# Side-chain edits to a minibinder for the KH-like domain of Der

A phenylalanine on a β-strand lies at the heart of this site on the KH-like domain of the GTPase Der from Finegoldia magna, surrounded by other hydrophobic side chains and several charged ones.

Target sequence: MRISTGVLNDVISKAVLLNPPPSDKGVRLKIFYITQIEARPPKFLVFINRNDLMHFSYQRYIENQLRENFSFEGVPLQFEFKTRG

Starting minibinder, 80 residues: SLVTRLENQLFELFEIMDETKNRKKFQRVLRIARRIKRRIKRNGLTDRLLNVFVDAVINAAKKKIAEAKAAEAAGIPTDQ

Predicted structure:
């Protein structure tokens, strides 16, 4: 299953508005963009401000939002996070 | 490295787009991102993630421009 980048970003933007990520030491996780780079299994490239701000619980929330909006039943979802070097 | 410097520039463009609703700033981001894409091609940089990244910034900027134009047509302030 391959999801268009526009639809992905609309879903993720809504998910972030509904449940904003917590701040950690005065810095809040920012998710700039998401795109699907593989389909079997689905792999998503996520551009964020800092890897250490993407906590396990928030990643699970994002994954659950994707599963609620798209049919990924029984399929592992893979995430690759990209941040500054 | 050139790849790292270009990636950091692209992250700066994302930060700009996150901080404003100003259409002219999104247009500036788009121009800079397109210049970066030309530099990637000119230098023969084949790094997969860098090439995905520059296209991501270009597409995000185009979307922000379209959203700002729609807001202006509807009379919604874009003073942020």
């Amino acid at each position: 299953m391959r999801i268009s980048t526009g639809v992905l970003n609309d879903v993720i933007s809504k998910a972030v508005l509904l449940n904003p990520p917590p701040s950690d030491k005065g810095v809040r996780l920012k998710i700039f963009y998401i795109t699907q780079i593989e389909a079997r299994p689905p792999k998503f490239l996520v551009f964020i401000n800092r890897n250490d701000l993407m906590h396990f619980s928030y990643q699970r929330y994002i994954e659950n939002q994707l599963r609620e909006n798209f049919s990924f039943e029984g399929v592992p979802l893979q995430f690759e996070f990209k941040t500054r070097g | 490295s050139l790849v790292t410097r270009l990636e950091n520039q692209l992250f700066e463009l994302f930060e700009i787009m996150d901080e404003t609703k100003n259409r002219k700033k999104f247009q500036r981001v788009l121009r800079i991102a397109r210049r970066i894409k030309r530099r990637i091609k000119r230098n023969g940089l084949t790094d997969r993630l860098l090439n995905v990244f520059v296209d991501a910034v270009i597409n995000a900027a185009k979307k922000k421009i379209a959203e700002a134009k729609a807001a202006e047509a509807a009379g919604i302030p874009t003073d942020q």

That residue, target Phe47, met helices 1 and 3 of the starting binder. Each round edited the best design so far and was compared with it. All structures and binding effects described here were computed, and none was measured.

## Round 1: Val52Phe

Binder Val52, in helix 3, rested against target Leu45. Following Val52Phe, predicted binding to the target was reduced, and valine stayed. The ring lay against target Ile37 instead, while binder Ala56 and Ala60 lost contact with target Phe47 and Tyr33, respectively. Its bulk probably disturbed the seating of the helix.

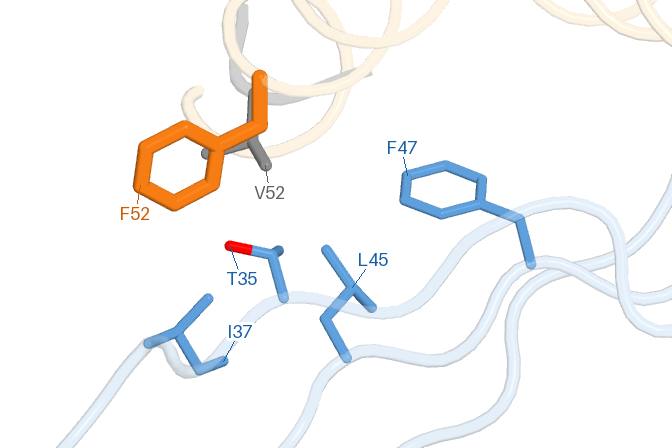
Val52Phe, with the old side chain in gray, the new one in orange, and target Thr35, Ile37, Leu45 and Phe47 in blue. These views use one predicted model apiece and draw its polar contacts as dashes; the text follows the consensus of the predictions, so the two can differ.

## Round 2: Leu49Ile

Binder Leu49, in helix 3, only grazed target Leu45 and Glu80. With Leu49Ile, the binder was predicted to grip the target better, and the edit was kept. Isoleucine settled against target Leu45 and Lys82, suggesting that branching nearer the backbone suited this surface. Binder Asn8 also gained a hydrogen bond to the backbone of target Gly85.

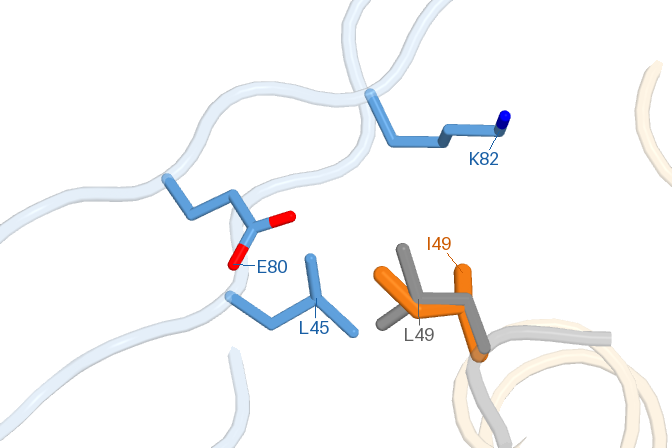
Leu49Ile beside target Leu45, Glu80 and Lys82.

## Round 3: Glu12Asp

In helix 1, binder Glu12 brushed target Arg84. Modelled engagement of the target by the Glu12Asp variant intensified, and the edit was carried forward. Aspartate formed a salt bridge with that arginine, probably because the shorter side chain held the same charge in a better place.

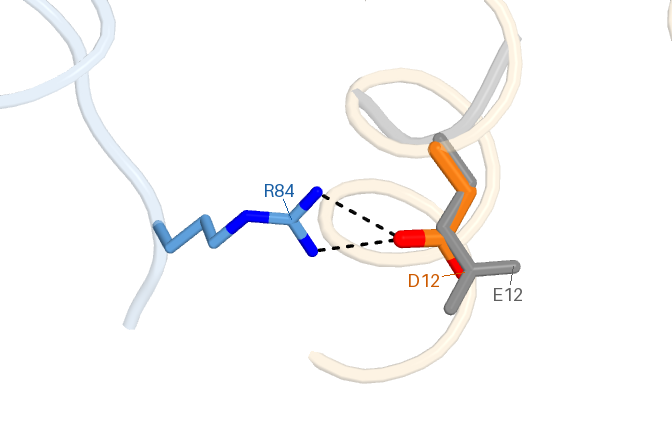
Glu12Asp with target Arg84.

## Round 4: Ala60Leu

Binder Ala60, in helix 3, touched target Tyr33. Following Ala60Leu, computed binding was enhanced, and leucine joined the best design so far. Its partner was still the tyrosine, so the larger hydrophobic side chain may simply have covered more of the ring.

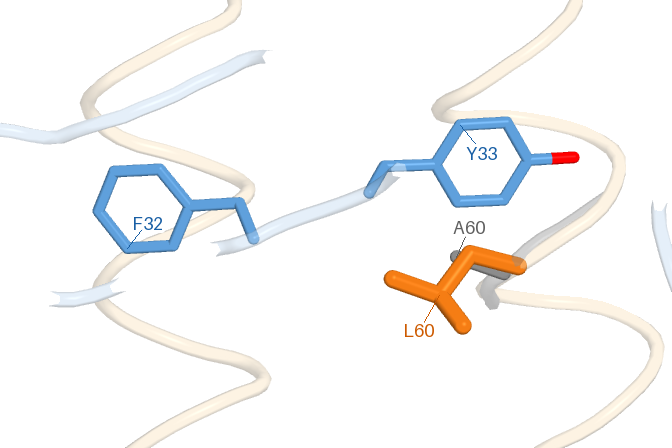
Ala60Leu near target Phe32 and Tyr33.

## Round 5: Asp18Trp, Arg48Trp and Leu60Trp

Binder Asp18 formed a salt bridge with target Lys30, Arg48 hydrogen-bonded to the backbone of target Ile37, and Leu60 lay on target Tyr33. With tryptophan at all three positions, the binder was predicted to grip far worse, and the set was dropped.

Trp18 met target Lys30, Ile31 and Phe32, Trp48 met target Ile37, and Trp60 met target Asn9 and Tyr33. Binder Ile49 parted from target Leu45. Trading polar bonds for bulk may have been costly, but no single edit could be blamed.

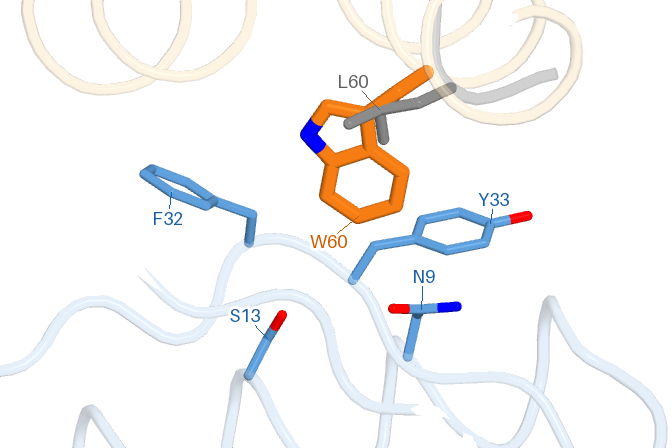
Leu60Trp with target Asn9, Ser13, Phe32 and Tyr33.

## Round 6: Asp18Ser

Binder Asp18, the helix 1 partner of target Lys30, was next changed alone. Predicted engagement by the Asp18Ser variant persisted essentially unchanged, so aspartate remained. Serine hydrogen-bonded to the same lysine, apparently an adequate substitute for the salt bridge.

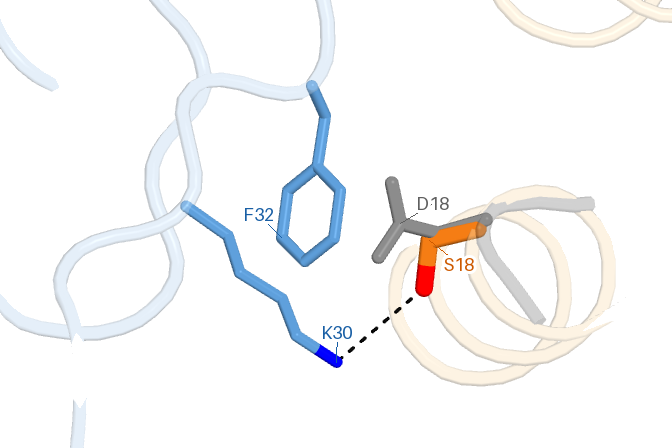
Asp18Ser beside target Lys30 and Phe32.

## Round 7: Asn8Ser

Binder Asn8, in helix 1, made backbone-mediated hydrogen bonds with target Arg84 and Gly85. Following Asn8Ser, modelled binding was about the same, and the edit was not adopted. Serine gave up the glycine bond but added one to the arginine, plausibly an even exchange.

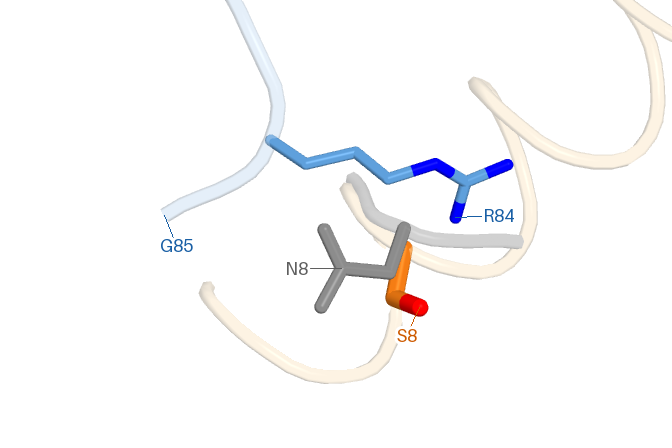
Asn8Ser with target Arg84 and Gly85.

## Round 8: Asp18Ser, Phe26Leu and Ile32Lys

Binder Asp18 paired with target Lys30, whereas binder Phe26 and Ile32, in helix 2, had no lasting target contact. With Asp18Ser, Phe26Leu and Ile32Lys, the expected grip was about the same, and none was kept. Serine bonded to target Lys30 and touched target Phe32, while binder Glu19 took over the salt bridge, perhaps compensating. Both helix 2 positions stayed out of the interface.

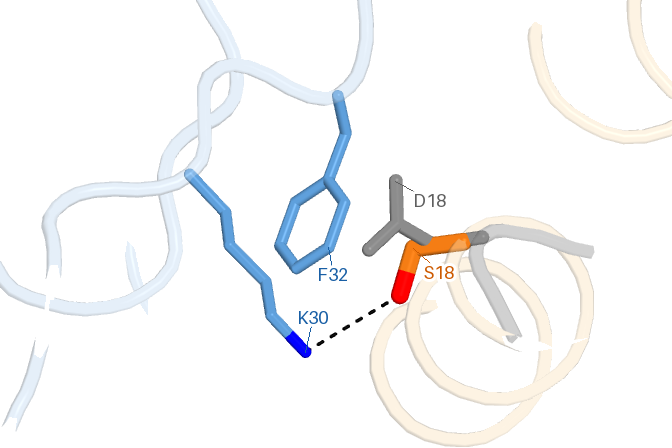
Asp18Ser near target Lys30 and Phe32.

## Round 9: Phe11Tyr

Binder Phe11, in helix 1, nestled among target Phe32, Phe47, Lys82, Thr83 and Arg84. Computed engagement by the Phe11Tyr variant waned, and phenylalanine stayed. Tyrosine hydrogen-bonded to the target backbone at Ile48, Lys82 and Thr83 but no longer packed against Phe47 or Lys82. Accommodating a hydroxyl on the rigid ring may have drawn it out of its seat.

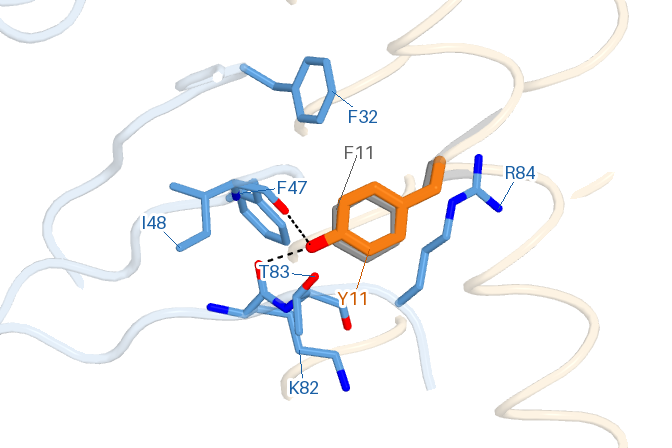
Phe11Tyr among target Phe32, Phe47, Ile48, Lys82, Thr83 and Arg84.

## Round 10: Asn51His

Binder Asn51, in helix 3, had no consistent partner on the target. Following Asn51His, predicted binding was essentially unaltered, and the edit was left out. Histidine found no partner either, which probably explains the indifference.

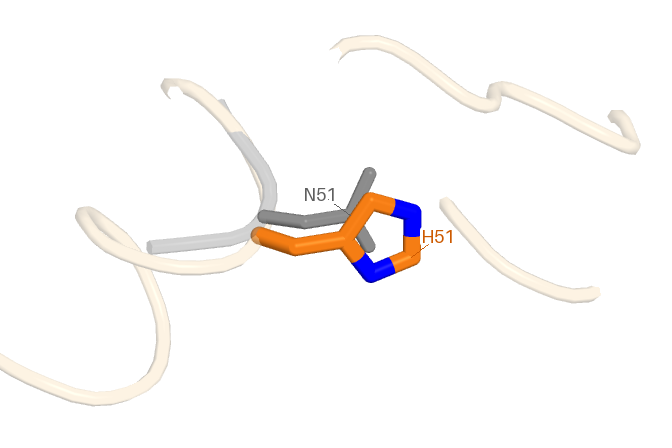
Asn51His, with no target residue close enough to be drawn.

## Round 11: Asp12Trp

Binder Asp12 held a salt bridge to target Arg84. With Asp12Trp, the binder was modelled to grip worse, so aspartate was retained. Tryptophan merely skimmed the arginine, and binder Asn8 lost its bonds to target Arg84 and Gly85. Binder Glu15 paired with the arginine instead, but apparently could not offset those losses.

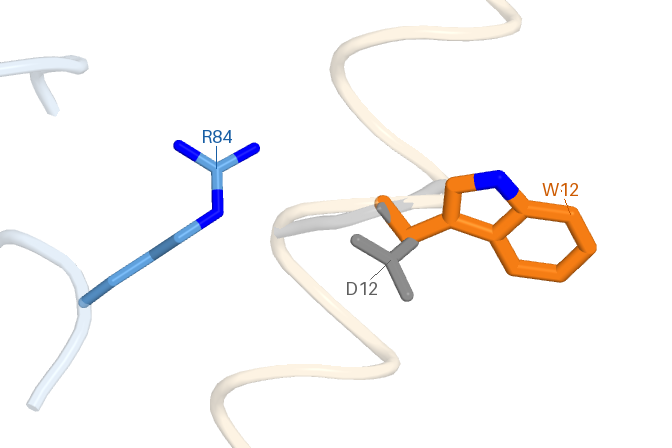
Asp12Trp beside target Arg84.

## Round 12: Thr4Lys

Binder Thr4, early in helix 1, leaned on target Gly85. Predicted engagement by the Thr4Lys variant held about steady, and threonine remained. Lysine kept that contact but came near the like charge of target Lys82. A flexible side chain at the interface edge may tolerate such repulsion.

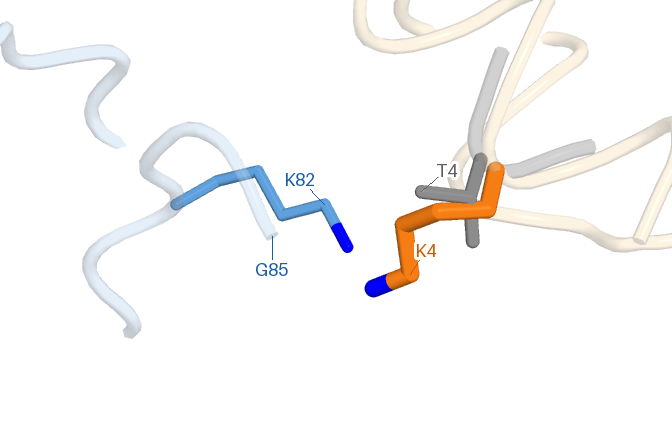
Thr4Lys with target Lys82 and Gly85.

## Round 13: Asp18Ser, Asn59Ala and Lys64Met

On the binder, Asp18 paired with target Lys30, Asn59 scarcely reached target Tyr33, and Lys64 had no stable contact. Following Asp18Ser, Asn59Ala and Lys64Met, computed binding was much the same, and the set was not kept. Binder Ser18 and Glu19 again shared the target lysine. The two helix 3 edits added no contacts, consistent with peripheral roles.

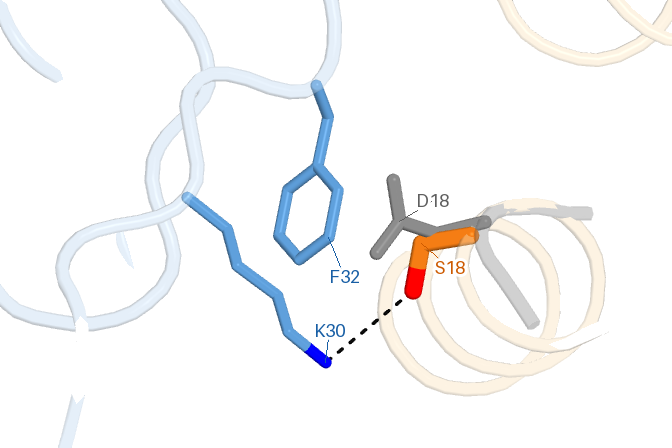
Asp18Ser alongside target Lys30 and Phe32.

## Round 14: Asp18Ser, Val52Ile and Phe53Ala

Binder Asp18, Val52 and Phe53 contacted target Lys30, Leu45 and Phe47, respectively. With Asp18Ser, Val52Ile and Phe53Ala, the binder was predicted to grip better, and all three were carried forward.

Ile52 spanned target Leu45 and Phe47, and Ala53 still touched the latter despite its small size. Binder Ser18 and Glu19 engaged target Lys30. Since Asp18Ser alone had been neutral, the helix 3 pair probably improved the fit around target Phe47, though their contributions could not be separated.

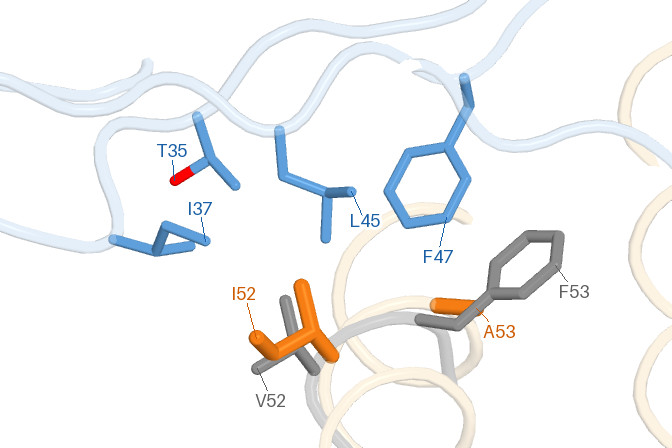
Val52Ile and Phe53Ala with target Thr35, Ile37, Leu45 and Phe47.

## Round 15: Glu7Gln, Phe11Gln and Ser18Trp

Binder Glu7 formed a salt bridge with target Lys82, Phe11 sat between target Phe32, Phe47 and the target's C-terminal stretch, and Ser18 contacted target Lys30 and Phe32. Modelled engagement by the variant carrying Glu7Gln, Phe11Gln and Ser18Trp persisted roughly unchanged, and it was set aside.

Gln7 rested on target Lys82. Gln11 lost the aromatic contacts but bonded to the backbone of target Ile48, while Trp18 covered target Lys30, Ile31 and Phe32. Gains may have balanced losses, so none of these edits was shown to be neutral alone.

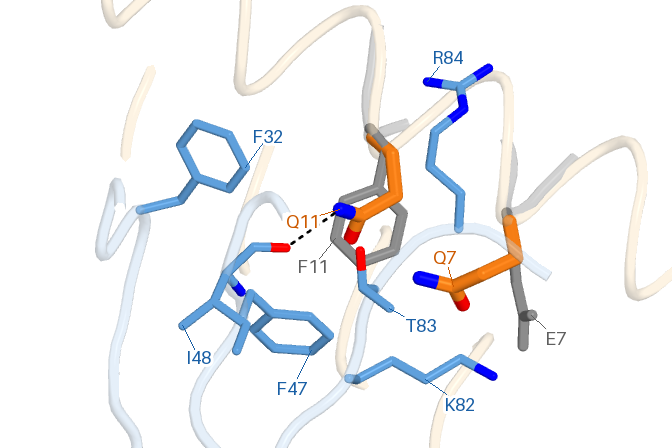
Phe11Gln and Glu7Gln among target Phe32, Phe47, Ile48, Lys82, Thr83 and Arg84.

## Round 16: Asn8Asp, Ser18Gln and Ile49Trp

Binder Asn8 bonded to target Gly85, Ser18 met target Lys30 and Phe32, and Ile49 lay against target Leu45 and Lys82. Following Asn8Asp, Ser18Gln and Ile49Trp, predicted binding was reduced, and the edits were discarded.

Asp8 paired with target Arg84, and Gln18 bonded to the backbone of target Ile31. Trp49 spread over target Ile37, Leu45 and Glu80, while binder Arg48 lost its bond to the Ile37 backbone. Crowding by tryptophan is a plausible cause, though it was not isolated.

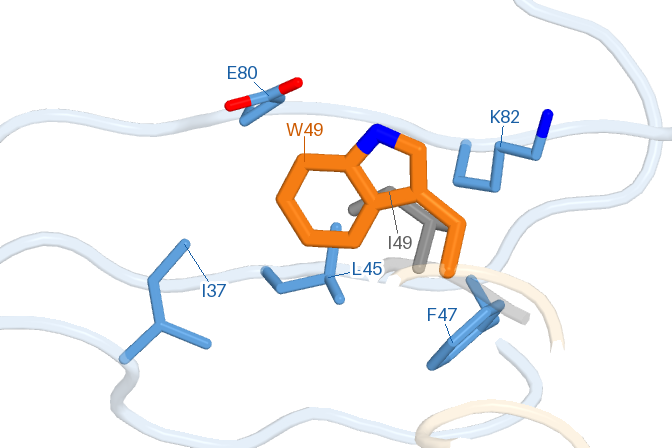
Ile49Trp with target Ile37, Leu45, Phe47, Glu80 and Lys82.

## Round 17: Ala53Asp

Binder Ala53 sat against target Phe47. With Ala53Asp, the computed grip was far worse, and alanine stayed. The binder shifted on the target, with Asp53 making a backbone hydrogen bond to target Tyr33. Binder Phe14 left target Phe47, and binder Glu15 lost its salt bridge to target Lys30. The cost of burying a charge against an aromatic ring probably drove the move.

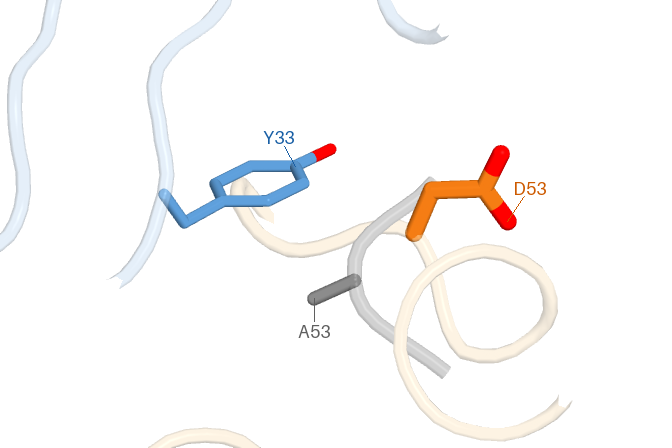
Ala53Asp near target Tyr33, with the old binder laid onto the new pose.

## Round 18: Asn8Asp

Binder Asn8 hydrogen-bonded to the backbone of target Gly85. Expected engagement by the Asn8Asp variant stayed about level, so asparagine remained. Aspartate exchanged that bond for a salt bridge and a backbone hydrogen bond with target Arg84. This seemingly even trade points to the other two edits as the trouble in round 16.

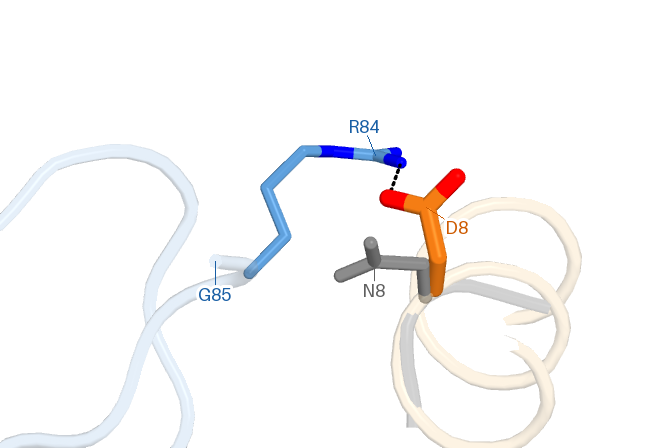
Asn8Asp beside target Arg84 and Gly85.

## Round 19: Lys63Gln

Binder Lys63, in helix 3, formed a salt bridge with target Asp10. Following Lys63Gln, predicted binding was practically unaltered, and lysine was retained. Glutamine made no lasting contact, and binder Glu7 also lost its bridge to target Lys82. Both pairs may contribute little, as is common where water competes for charges.

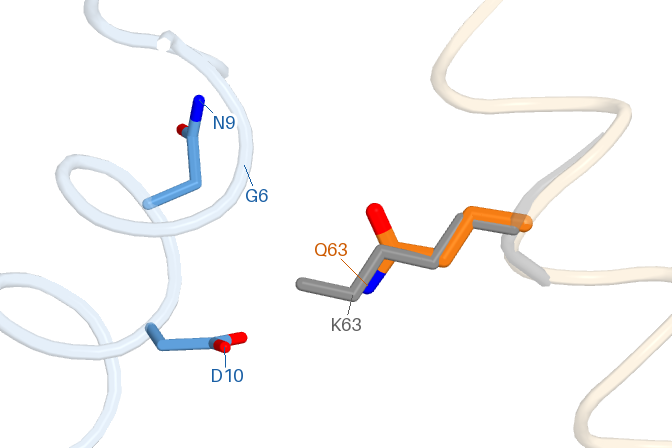
Lys63Gln with target Gly6, Asn9 and Asp10.

## The final design and what the target wants

The best design overall came from round 14 and was predicted to bind far better than the start, with a confidently modelled interface. It carried Glu12Asp, Asp18Ser, Leu49Ile, Val52Ile, Phe53Ala and Ala60Leu.

Final sequence: SLVTRLENQLFDLFEIMSETKNRKKFQRVLRIARRIKRRIKRNGLTDRILNIAVDAVINLAKKKIAEAKAAEAAGIPTDQ

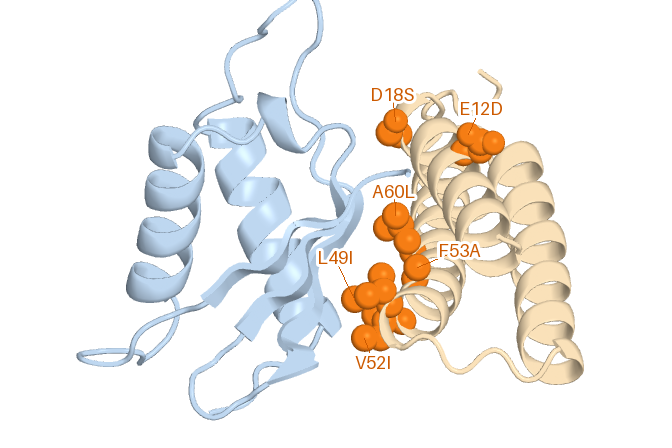
The final complex, with the target in pale blue, the binder in pale orange, and side chains that differ from the start as orange spheres.

The predictions favor a closely fitted hydrophobic face over target Phe32, Tyr33, Leu45 and Phe47. On binder helix 3, that meant isoleucine at 49, isoleucine at 52 together with alanine at 53, and leucine at 60. Binder Phe11, Phe14 and Ala56 completed the face, although the last two were never varied. Phenylalanine was preferred to tyrosine at 11, while glutamine was tolerated there alongside other edits.

Around that face, the predictions favor aspartate at binder position 12 for target Arg84, and accept either aspartate or serine at 18 for target Lys30. Binder positions 4, 8, 51 and 63 were indifferent to the single edits tried. The changes to avoid, by these predictions, are a negative charge at 53, phenylalanine at 52 and tryptophan at 12. Tryptophan at 48, 49 or 60 is also suspect, though it was tried only in combinations.